# Nanobody mutants against a YgjP-like metallopeptidase domain

Target, a bacterial YgjP-like metallopeptidase domain-containing protein: MRKSAPEWQPLEQAVTSDIFRAEVEAWARRLGVNPREIHIRPMKRKWASCSSRGRLTFSTDLLHQPAEFRREVIVHELLHLKLPNHGRLFKALLKAYLKQGS

Starting nanobody, numbered sequentially along the chain: EVQLVESGGGVVQPGGSLRLSCAASGFTSDIAYMYWYRQAAGIERELIASISSIGRARYVDSVKGRFTISRDNSENTMYLQMNSLRAEDTGLYYCARDNYDDTTDSWERRYWGQGTLVTVSS

Modelled complex:
């Protein structure tokens, strides 16, 4: 494939949910966390959320956002499974992991 | 009461420069992904630049090399330095922010400013 297109080309496929789920699972292994459930469904007011019991929900619209934003959302929600508070440690680890994925 | 307030728009001649600012307030977290969009008359709003929570910038080809996005996390402000302006850069410029809300433990849908007008004409 030739590089010829703008940076924000959409990732569109019926299979896109499978690719997205595989990304979430790969990041989960890297962070050492195990989400109880991963749901991909329409959400009008959110891109993603994390329940206290380890259920991750991601908006179907997120699959059409820039890959870098998708990665930030994935890593953030997974890290929440490990660190329930969004304090200084959470932010430092988030930054460290996102730098590795670039 | 989440707010994004753009400033710095105006009238400028071709080849000129402008610096746009976007001040954010009312957010509970500084974890955010931020954007500049522009909208010319009769066209849908287009994404032209973004900056990640760790400061990584991206641009569409039409502005690359001329525009620079940056952010100042201590002031919760994002900037767009626009150089070598052209007539086709004329439009309403919006900042946007995807914000993590600590109180709901969720990524909120994109917030928008009201826009600042940039007019490039002789």
């Amino acid at each position: 494939m030739r590089k010829s297109a703008p940076e924000w080309q959409p990732l569109e496929q019926a299979v896109t949910s499978d690719i997205f789920r595989a990304e979430v699972e790969a990041w989960a292994r890297r962070l050492g966390v195990n989400p109880r459930e991963i749901h991909i469904r329409p959400m009008k007011r959110k891109w993603a959320s994390c329940s206290s019991r380890g259920r991750l929900t991601f908006s179907t619209d997120l699959l059409h956002q820039p890959a870098e934003f998708r990665r930030e959302v994935i890593v953030h929600e997974l890290l929440h499974l490990k660190l329930p508070n969004h304090g200084r440690l959470f932010k430092a680890l988030l930054k460290a992991y996102l730098k590795q994925g670039s | 009461e989440v707010q994004l307030v753009e400033s710095g728009g105006g009238v400028v001649q071709p080849g000129g420069s402008l610096r746009l600012s976007c001040a954010a307030s009312g957010f509970t977290s500084d974890i955010a992904y931020m954007y500049w969009y522009r909208q010319a008359a009769g066209i849908e709003r287009e994404l032209i630049a973004s900056i990640s929570s760790i400061g990584r910038a991206r641009y569409v080809d039409s502005v690359k090399g001329r525009f620079t996005i940056s952010r100042d996390n201590s002031e919760n402000t994002m900037y767009l330095q626009m150089n070598s302006l052209r007539a086709e850069d004329t439009g309403l410029y919006y900042c946007a922010r995807d914000n993590y809300d600590d109180t709901t433990d969720s990524w909120e849908r994109r917030y928008w400013g009201q826009g600042t007008l940039v007019t490039v004409s002789s």

All structures and effects on binding were computed predictions, not measurements.

## 1. Ile31Ser + Asp98Tyr

In the starting nanobody, CDR1 Ile31 lay against the target's His76, Phe90, Lys91 and Leu94. CDR3 Asp98 hydrogen-bonded to target Trp47 and touched Phe69. The mutant was predicted to bind much worse, and the starting sequence remained the working design. The model could not place the mutant reliably. Lost nonpolar contact at 31 or crowding at 98 may have been responsible.

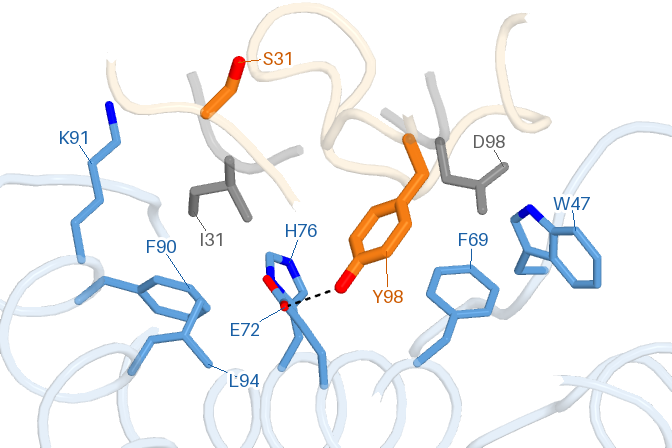
Ile31Ser + Asp98Tyr, with old side chains gray, new ones orange, and target residues including Trp47, Phe69 and Leu94 blue. Only one of the repeated predictions is pictured each time, with dashes for its possible hydrogen bonds; the description keeps to bonds found in a majority of the models.

## 2. Ser106Asp + Arg109Ile

CDR3 Ser106 touched target Lys46 and Ser49. Binder Arg109 ran along the target's Met43 to Lys46 loop, hydrogen-bonding to its backbone and to Ser59, and formed a salt bridge with Asp61. The calculation strongly disfavored the mutant and gave no dependable complex. Isoleucine has neither arginine's charge nor its side-chain hydrogen bonds, which probably contributed.

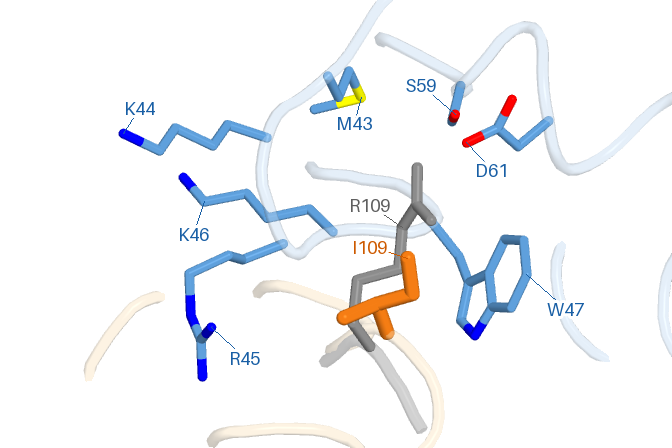
Arg109Ile beside target Met43 to Trp47, Ser59 and Asp61.

## 3. Asp102Arg + Ser106Thr

CDR3 Asp102 only grazed target His86, while binder Ser106 met target Lys46 and Ser49. The predicted effect was negative. Arg102 found no stable partner, and Thr106 kept only the Lys46 contact. Threonine's branch may have fitted poorly, though the charge reversal could also have mattered.

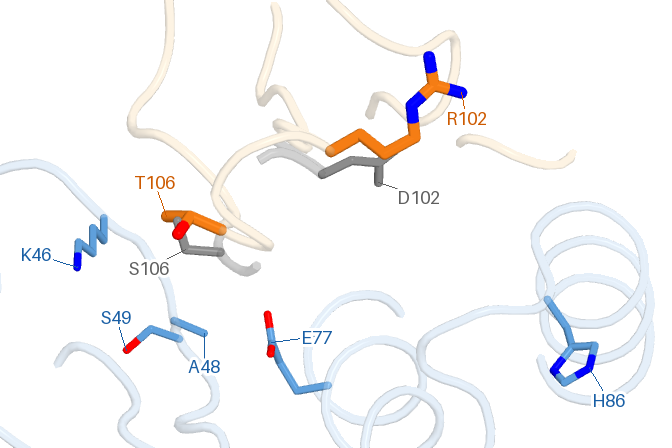
Asp102Arg + Ser106Thr with target Lys46, Ser49 and His86.

## 4. Tyr59Ile + Trp107Lys

CDR2 Tyr59 brushed target Glu7. CDR3 Trp107 paired its backbone with the target strand at Trp47 and Ala48, and rested against Trp47 and the helix residues Phe69, Glu72, Val73, His76 and Glu77. By the model, this mutant was less likely to bind. The nanobody shifted, with Lys107 making only a backbone hydrogen bond to target Arg45 and Ile59 no lasting contact. Binder Tyr100 left target His86 for Glu72. Lysine presumably could not fill the space of the broad indole ring.

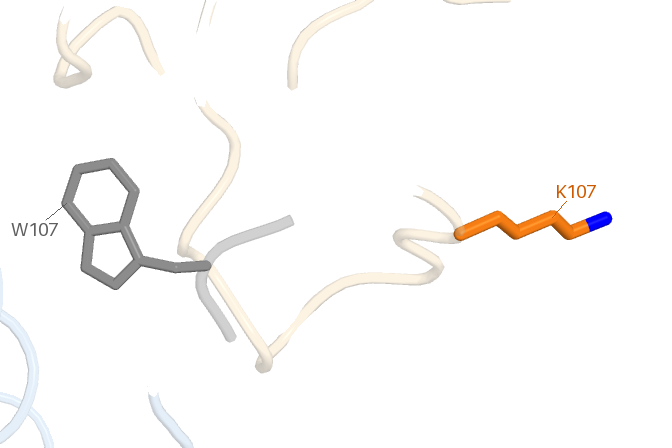
Trp107Lys, with the old binder laid onto the new pose.

## 5. Ala32His + Ser106Asp

CDR1 Ala32 just reached target Glu72, and CDR3 Ser106 sat against target Lys46 and Ser49. Binding was predicted to be worse. His32 had no consistent partner. Asp106 gained a salt bridge to Lys46, but the nanobody moved, and its Trp107 lost contact with target Ala48 and His76. The new charge pair apparently did not make up for the disturbed fit.

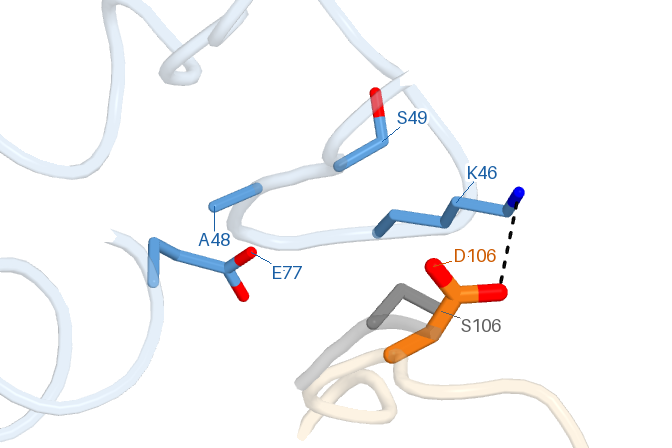
Ser106Asp with target Lys46, Ala48, Ser49 and Glu77.

## 6. Tyr33Phe + Arg56Phe

CDR1 Tyr33 contacted target Glu68 and Phe69. CDR2 Arg56 also touched Glu68, but lay near the like-charged target Arg71. The mutant was predicted to bind better and became the working design. Phe33 kept both contacts and added target Glu72, while Phe56 lay against target Lys99 and Ser102. Relief of charge repulsion and closer packing on the helix were both plausible causes, and the swaps were not tested apart.

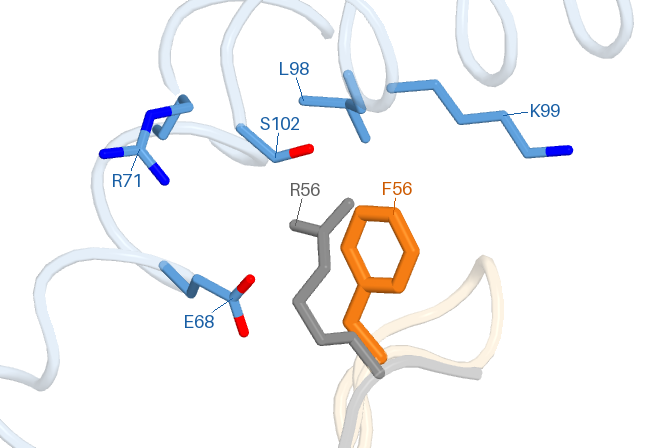
Arg56Phe with target Glu68, Arg71, Lys99 and Ser102.

## 7. Tyr100Ser + Ser106Phe

CDR3 Tyr100 leaned on target His76 and His86 and hydrogen-bonded to His80. Binder Ser106 adjoined target Lys46 and Ser49. The predicted effect was strongly negative. Ser100 hydrogen-bonded to His76 and His86, and Phe106 kept the old partners, but binder Trp107 lost target Glu77. The new hydrogen bonds may have been a poor substitute for ring packing, or phenylalanine too bulky at 106.

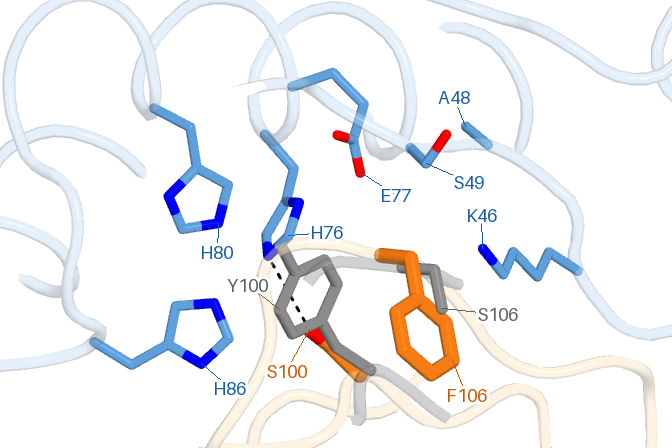
Tyr100Ser + Ser106Phe with target Lys46, Ser49, His76, His80 and His86.

## 8. Phe56Gln + Tyr100Glu

CDR2 Phe56 touched target Lys99 and Ser102, and CDR3 Tyr100 engaged target His76, His80 and His86. The model rated the mutant far less likely to bind and settled on no clear placement. Trading two rings for flexible polar side chains probably cost packing, in unknown shares.

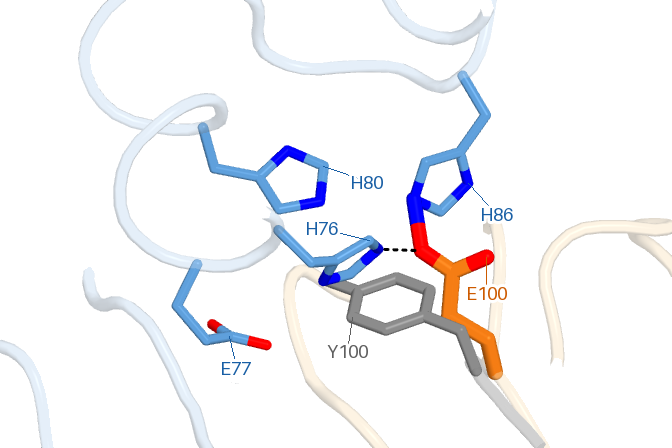
Tyr100Glu with target His76, Glu77, His80 and His86.

## 9. Tyr59Leu + Trp107Ser

CDR2 Tyr59 lightly touched target Trp8, whereas CDR3 Trp107 spanned the target's Trp47 strand and the helix bearing Phe69 and His76. This pair was heavily disfavored by the calculation. No trustworthy complex emerged. Loss of the indole was the likelier cause, since serine would leave its site largely empty.

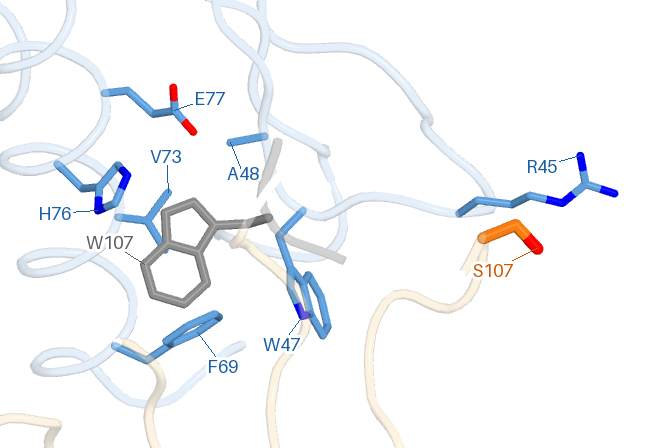
Trp107Ser laid onto the earlier pose, with target Trp47, Phe69, Val73 and His76.

## 10. Tyr100Arg + Arg109Gly

In CDR3, Tyr100 met the target's histidines, and Arg109 held the target's Met43 to Lys46 loop, Ser59 and Asp61. Much worse binding was predicted, and the nanobody's position was too uncertain to assign contacts. Glycine cannot form the salt bridge and may have loosened CDR3, while arginine may have suited the histidines poorly.

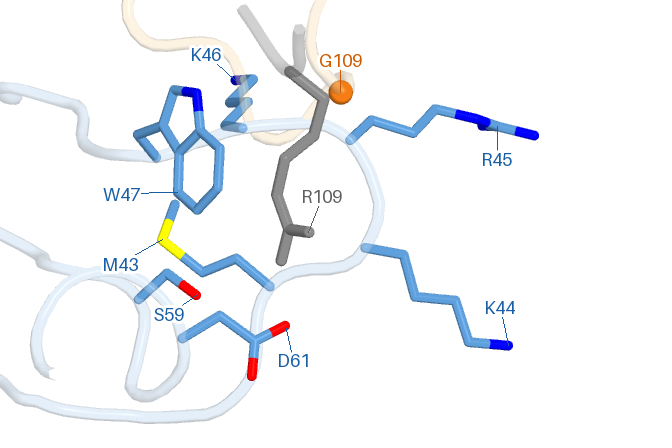
Arg109Gly laid onto the earlier pose, with target Met43 to Trp47, Ser59 and Asp61.

## 11. Phe56Arg + Trp107Phe

CDR2 Phe56 rested on target Lys99 and Ser102, and CDR3 Trp107 sat between the target's strand and helix. The calculation disfavored the mutant. The restored Arg56 formed a salt bridge with target Glu68 and a hydrogen bond with Ser102. Phe107 retained target Trp47, Phe69, Val73 and His76 but lost Ala48, Glu72 and Glu77. Binder Asp30 also lost its salt bridge to target Lys91. The smaller ring seemed only a partial replacement, although the reversion at 56 may have contributed.

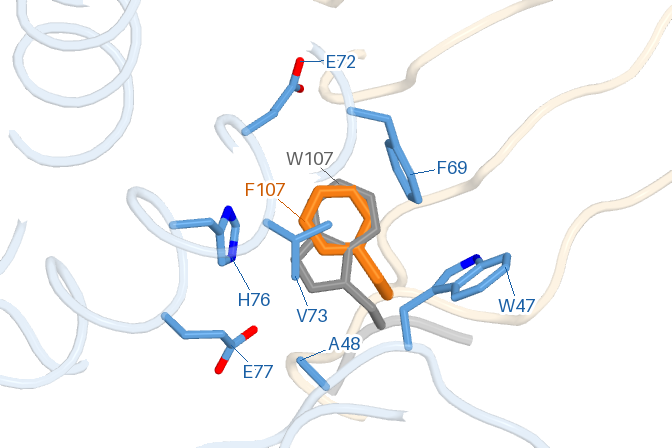
Trp107Phe with target Trp47, Phe69, Glu72, Val73 and His76.

## 12. Phe33Arg + Ser106Gln

CDR1 Phe33 covered Glu68, Phe69 and Glu72 on the target helix, and CDR3 Ser106 touched target Lys46 and Ser49. The mutant was much less likely to bind, by the model. Arg33 formed salt bridges with both glutamates and Gln106 kept serine's partners. However, binder Asp98 and Trp107 both lost target Phe69, and Trp107 lost Glu72 too. This suggested that packing around Phe69 mattered more than matching the helix's charge.

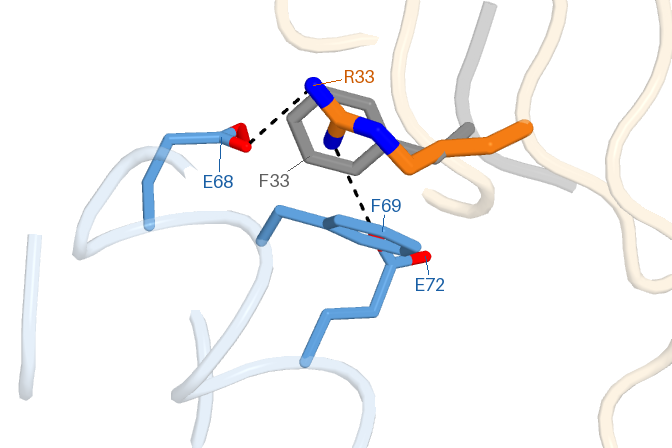
Phe33Arg with target Glu68, Phe69 and Glu72.

## 13. Tyr100Thr + Ser106Tyr

CDR3 Tyr100 contacted target His76, His80 and His86, and binder Ser106 bordered target Lys46 and Ser49. The swaps had a large negative predicted effect. Thr100 scarcely reached His76 and His86, while Tyr106 kept the existing contacts. Binder Phe33, Phe56 and Asp98 each lost some packing. As in mutant 7, a short side chain at 100 came with a ring at 106, and either could have spoiled the fit.

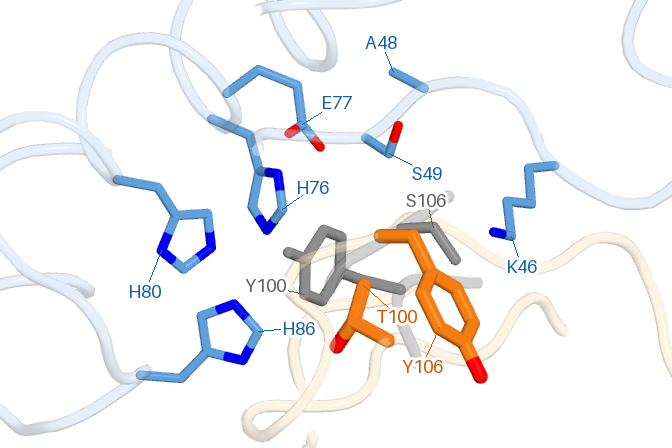
Tyr100Thr + Ser106Tyr with target Lys46, Ser49, His76 and His86.

## 14. Asp102Glu + Arg109Lys

In the working design, CDR3 Asp102 hydrogen-bonded to target His86. Binder Arg109 engaged the target's Met43 to Trp47 stretch, Ser59 and Asp61. The calculation favored this mutant, and both swaps were carried forward. Glu102 lay against His86. Lys109 preserved the Asp61 salt bridge and the bonds to the Met43 and Arg45 backbone, but lost those to Lys46 and Ser59. A long, positively charged side chain thus appeared sufficient at 109, though the contacts did not explain the gain.

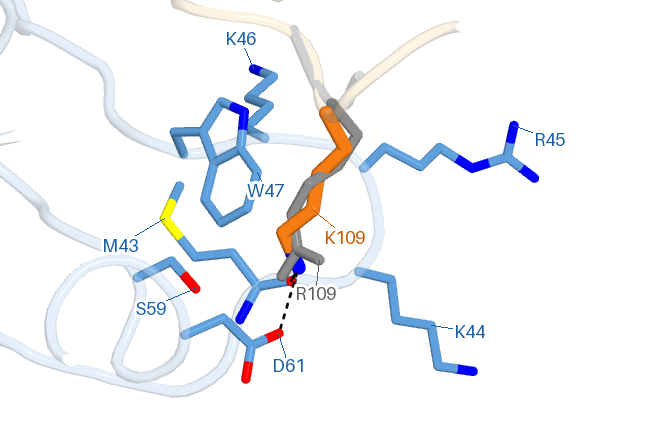
Arg109Lys beside target Met43 to Trp47, Ser59 and Asp61.

## 15. Asp98Val + Trp107Asn

CDR3 Asp98 and Trp107 both contacted target Trp47 and Phe69, with Trp107 also reaching Ala48, Glu72, Val73 and His76. The mutant was predicted to bind far worse. Its placement was unreliable. Valine has no side-chain hydrogen bond to offer Trp47, and asparagine is small and polar, so both swaps may have undermined the same aromatic patch.

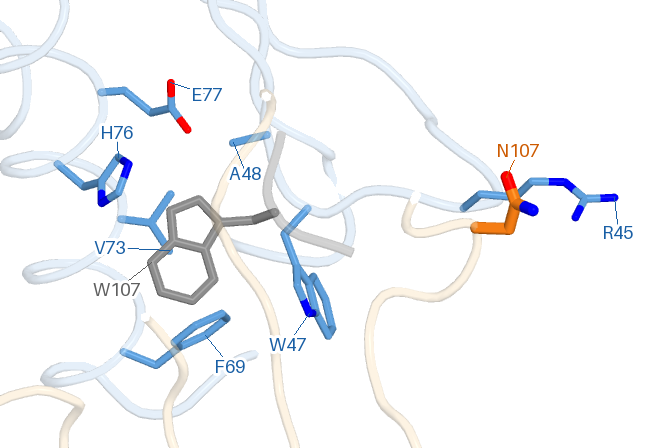
Trp107Asn laid onto the earlier pose, with target Trp47, Phe69, Val73 and His76.

## 16. Ser53Asn + Arg110Tyr

CDR2 Ser53 made backbone and side-chain hydrogen bonds to target Glu72. CDR3 Arg110 lay on target Trp47 and hydrogen-bonded to Gln65. The predicted effect was sharply negative. Asn53 kept only the backbone bond, and Tyr110 touched target Trp8 and Trp47 but not Gln65. Binder Asp98 also lost its hold on Trp47. The missing hydrogen bonds probably outweighed the added aromatic contact.

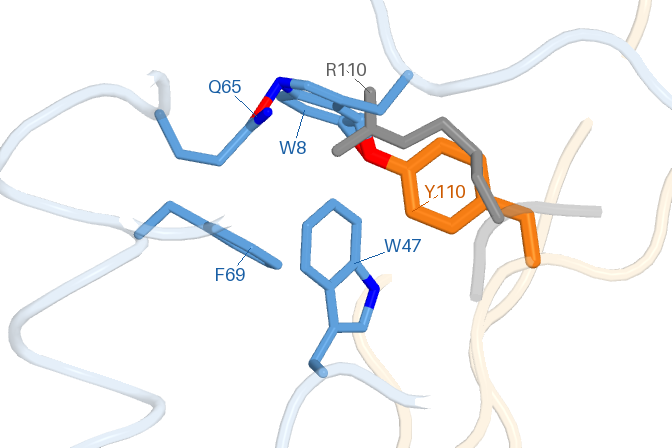
Arg110Tyr with target Trp8, Trp47, Gln65 and Phe69.

## 17. Glu102Tyr + Arg110Val

CDR3 Glu102 touched target His86, and binder Arg110 linked target Trp47 and Gln65. By the model, binding became far less likely, and no well-defined complex was found. Valine could not reproduce arginine's bond to Gln65, a plausible cause, although an effect of Tyr102 could not be excluded.

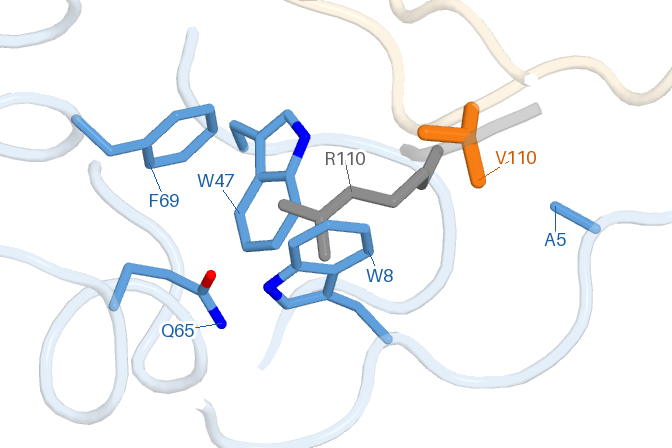
Arg110Val with target Trp8, Trp47, Gln65 and Phe69.

## 18. Arg58Ser + Tyr59Ile

CDR2 Arg58 contacted target Trp8 and formed a salt bridge with Glu68, while binder Tyr59 only skimmed Trp8. The predicted effect was positive, and the mutant became the working design. Ser58 hydrogen-bonded to Glu68, and Ile59 made no persistent contact. The salt bridge seemed dispensable, perhaps because a short side chain is less costly to fix in place, but the contacts gave no clear reason for the gain.

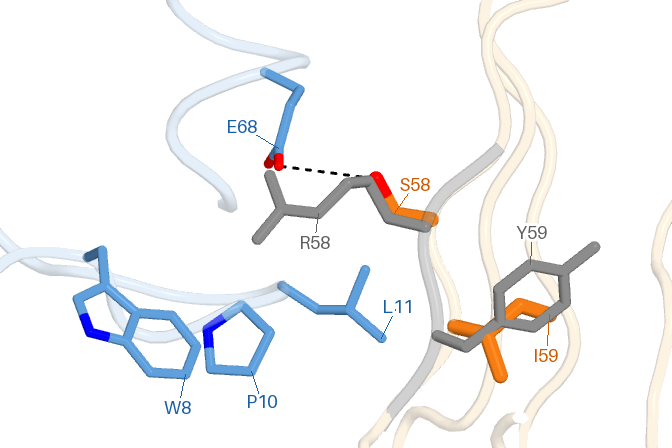
Arg58Ser + Tyr59Ile with target Trp8, Pro10, Leu11 and Glu68.

## Final design and target preferences

The best design carried Tyr33Phe + Arg56Phe + Arg58Ser + Tyr59Ile + Asp102Glu + Arg109Lys. It was predicted to bind far better than the starting nanobody, with a confidently modelled interface.

Final sequence: EVQLVESGGGVVQPGGSLRLSCAASGFTSDIAFMYWYRQAAGIERELIASISSIGFASIVDSVKGRFTISRDNSENTMYLQMNSLRAEDTGLYYCARDNYDETTDSWEKRYWGQGTLVTVSS

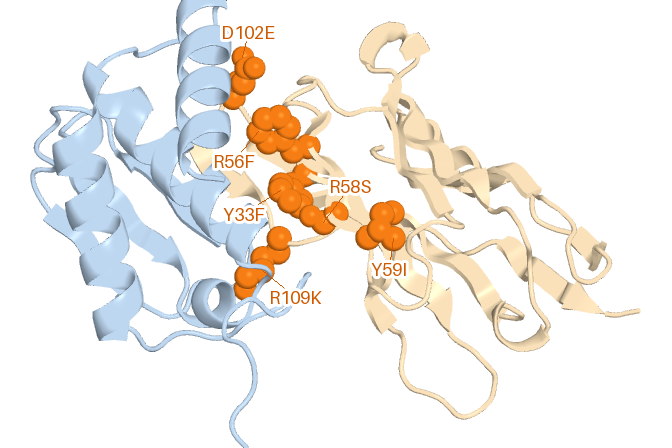
The final complex, with the target pale blue, the binder pale orange and the changed side chains as orange spheres.

The predictions favored an interface carried by CDR3, whose backbone paired with the target's Trp47 to Cys50 strand. They preferred tryptophan at binder position 107, between that strand and the helix, and tyrosine at 100, against the target's histidines. They also favored lysine or arginine at 109 for target Asp61, aspartate at 98 for target Trp47, arginine at 110 for target Gln65, and a small serine at 106.

Outside CDR3, the favored binders set nonpolar Ile31, Phe33 and Phe56 against the target's helices. In the best, Ser53 and Ser58 supplied hydrogen bonds to target Glu72 and Glu68, respectively.

The predictions argued against replacing binder Tyr100, Ser106, Trp107 or Arg110, removing the charge at 109, or adding salt bridges at the expense of packing. Because every mutant carried two swaps, these preferences for single positions remained inferences.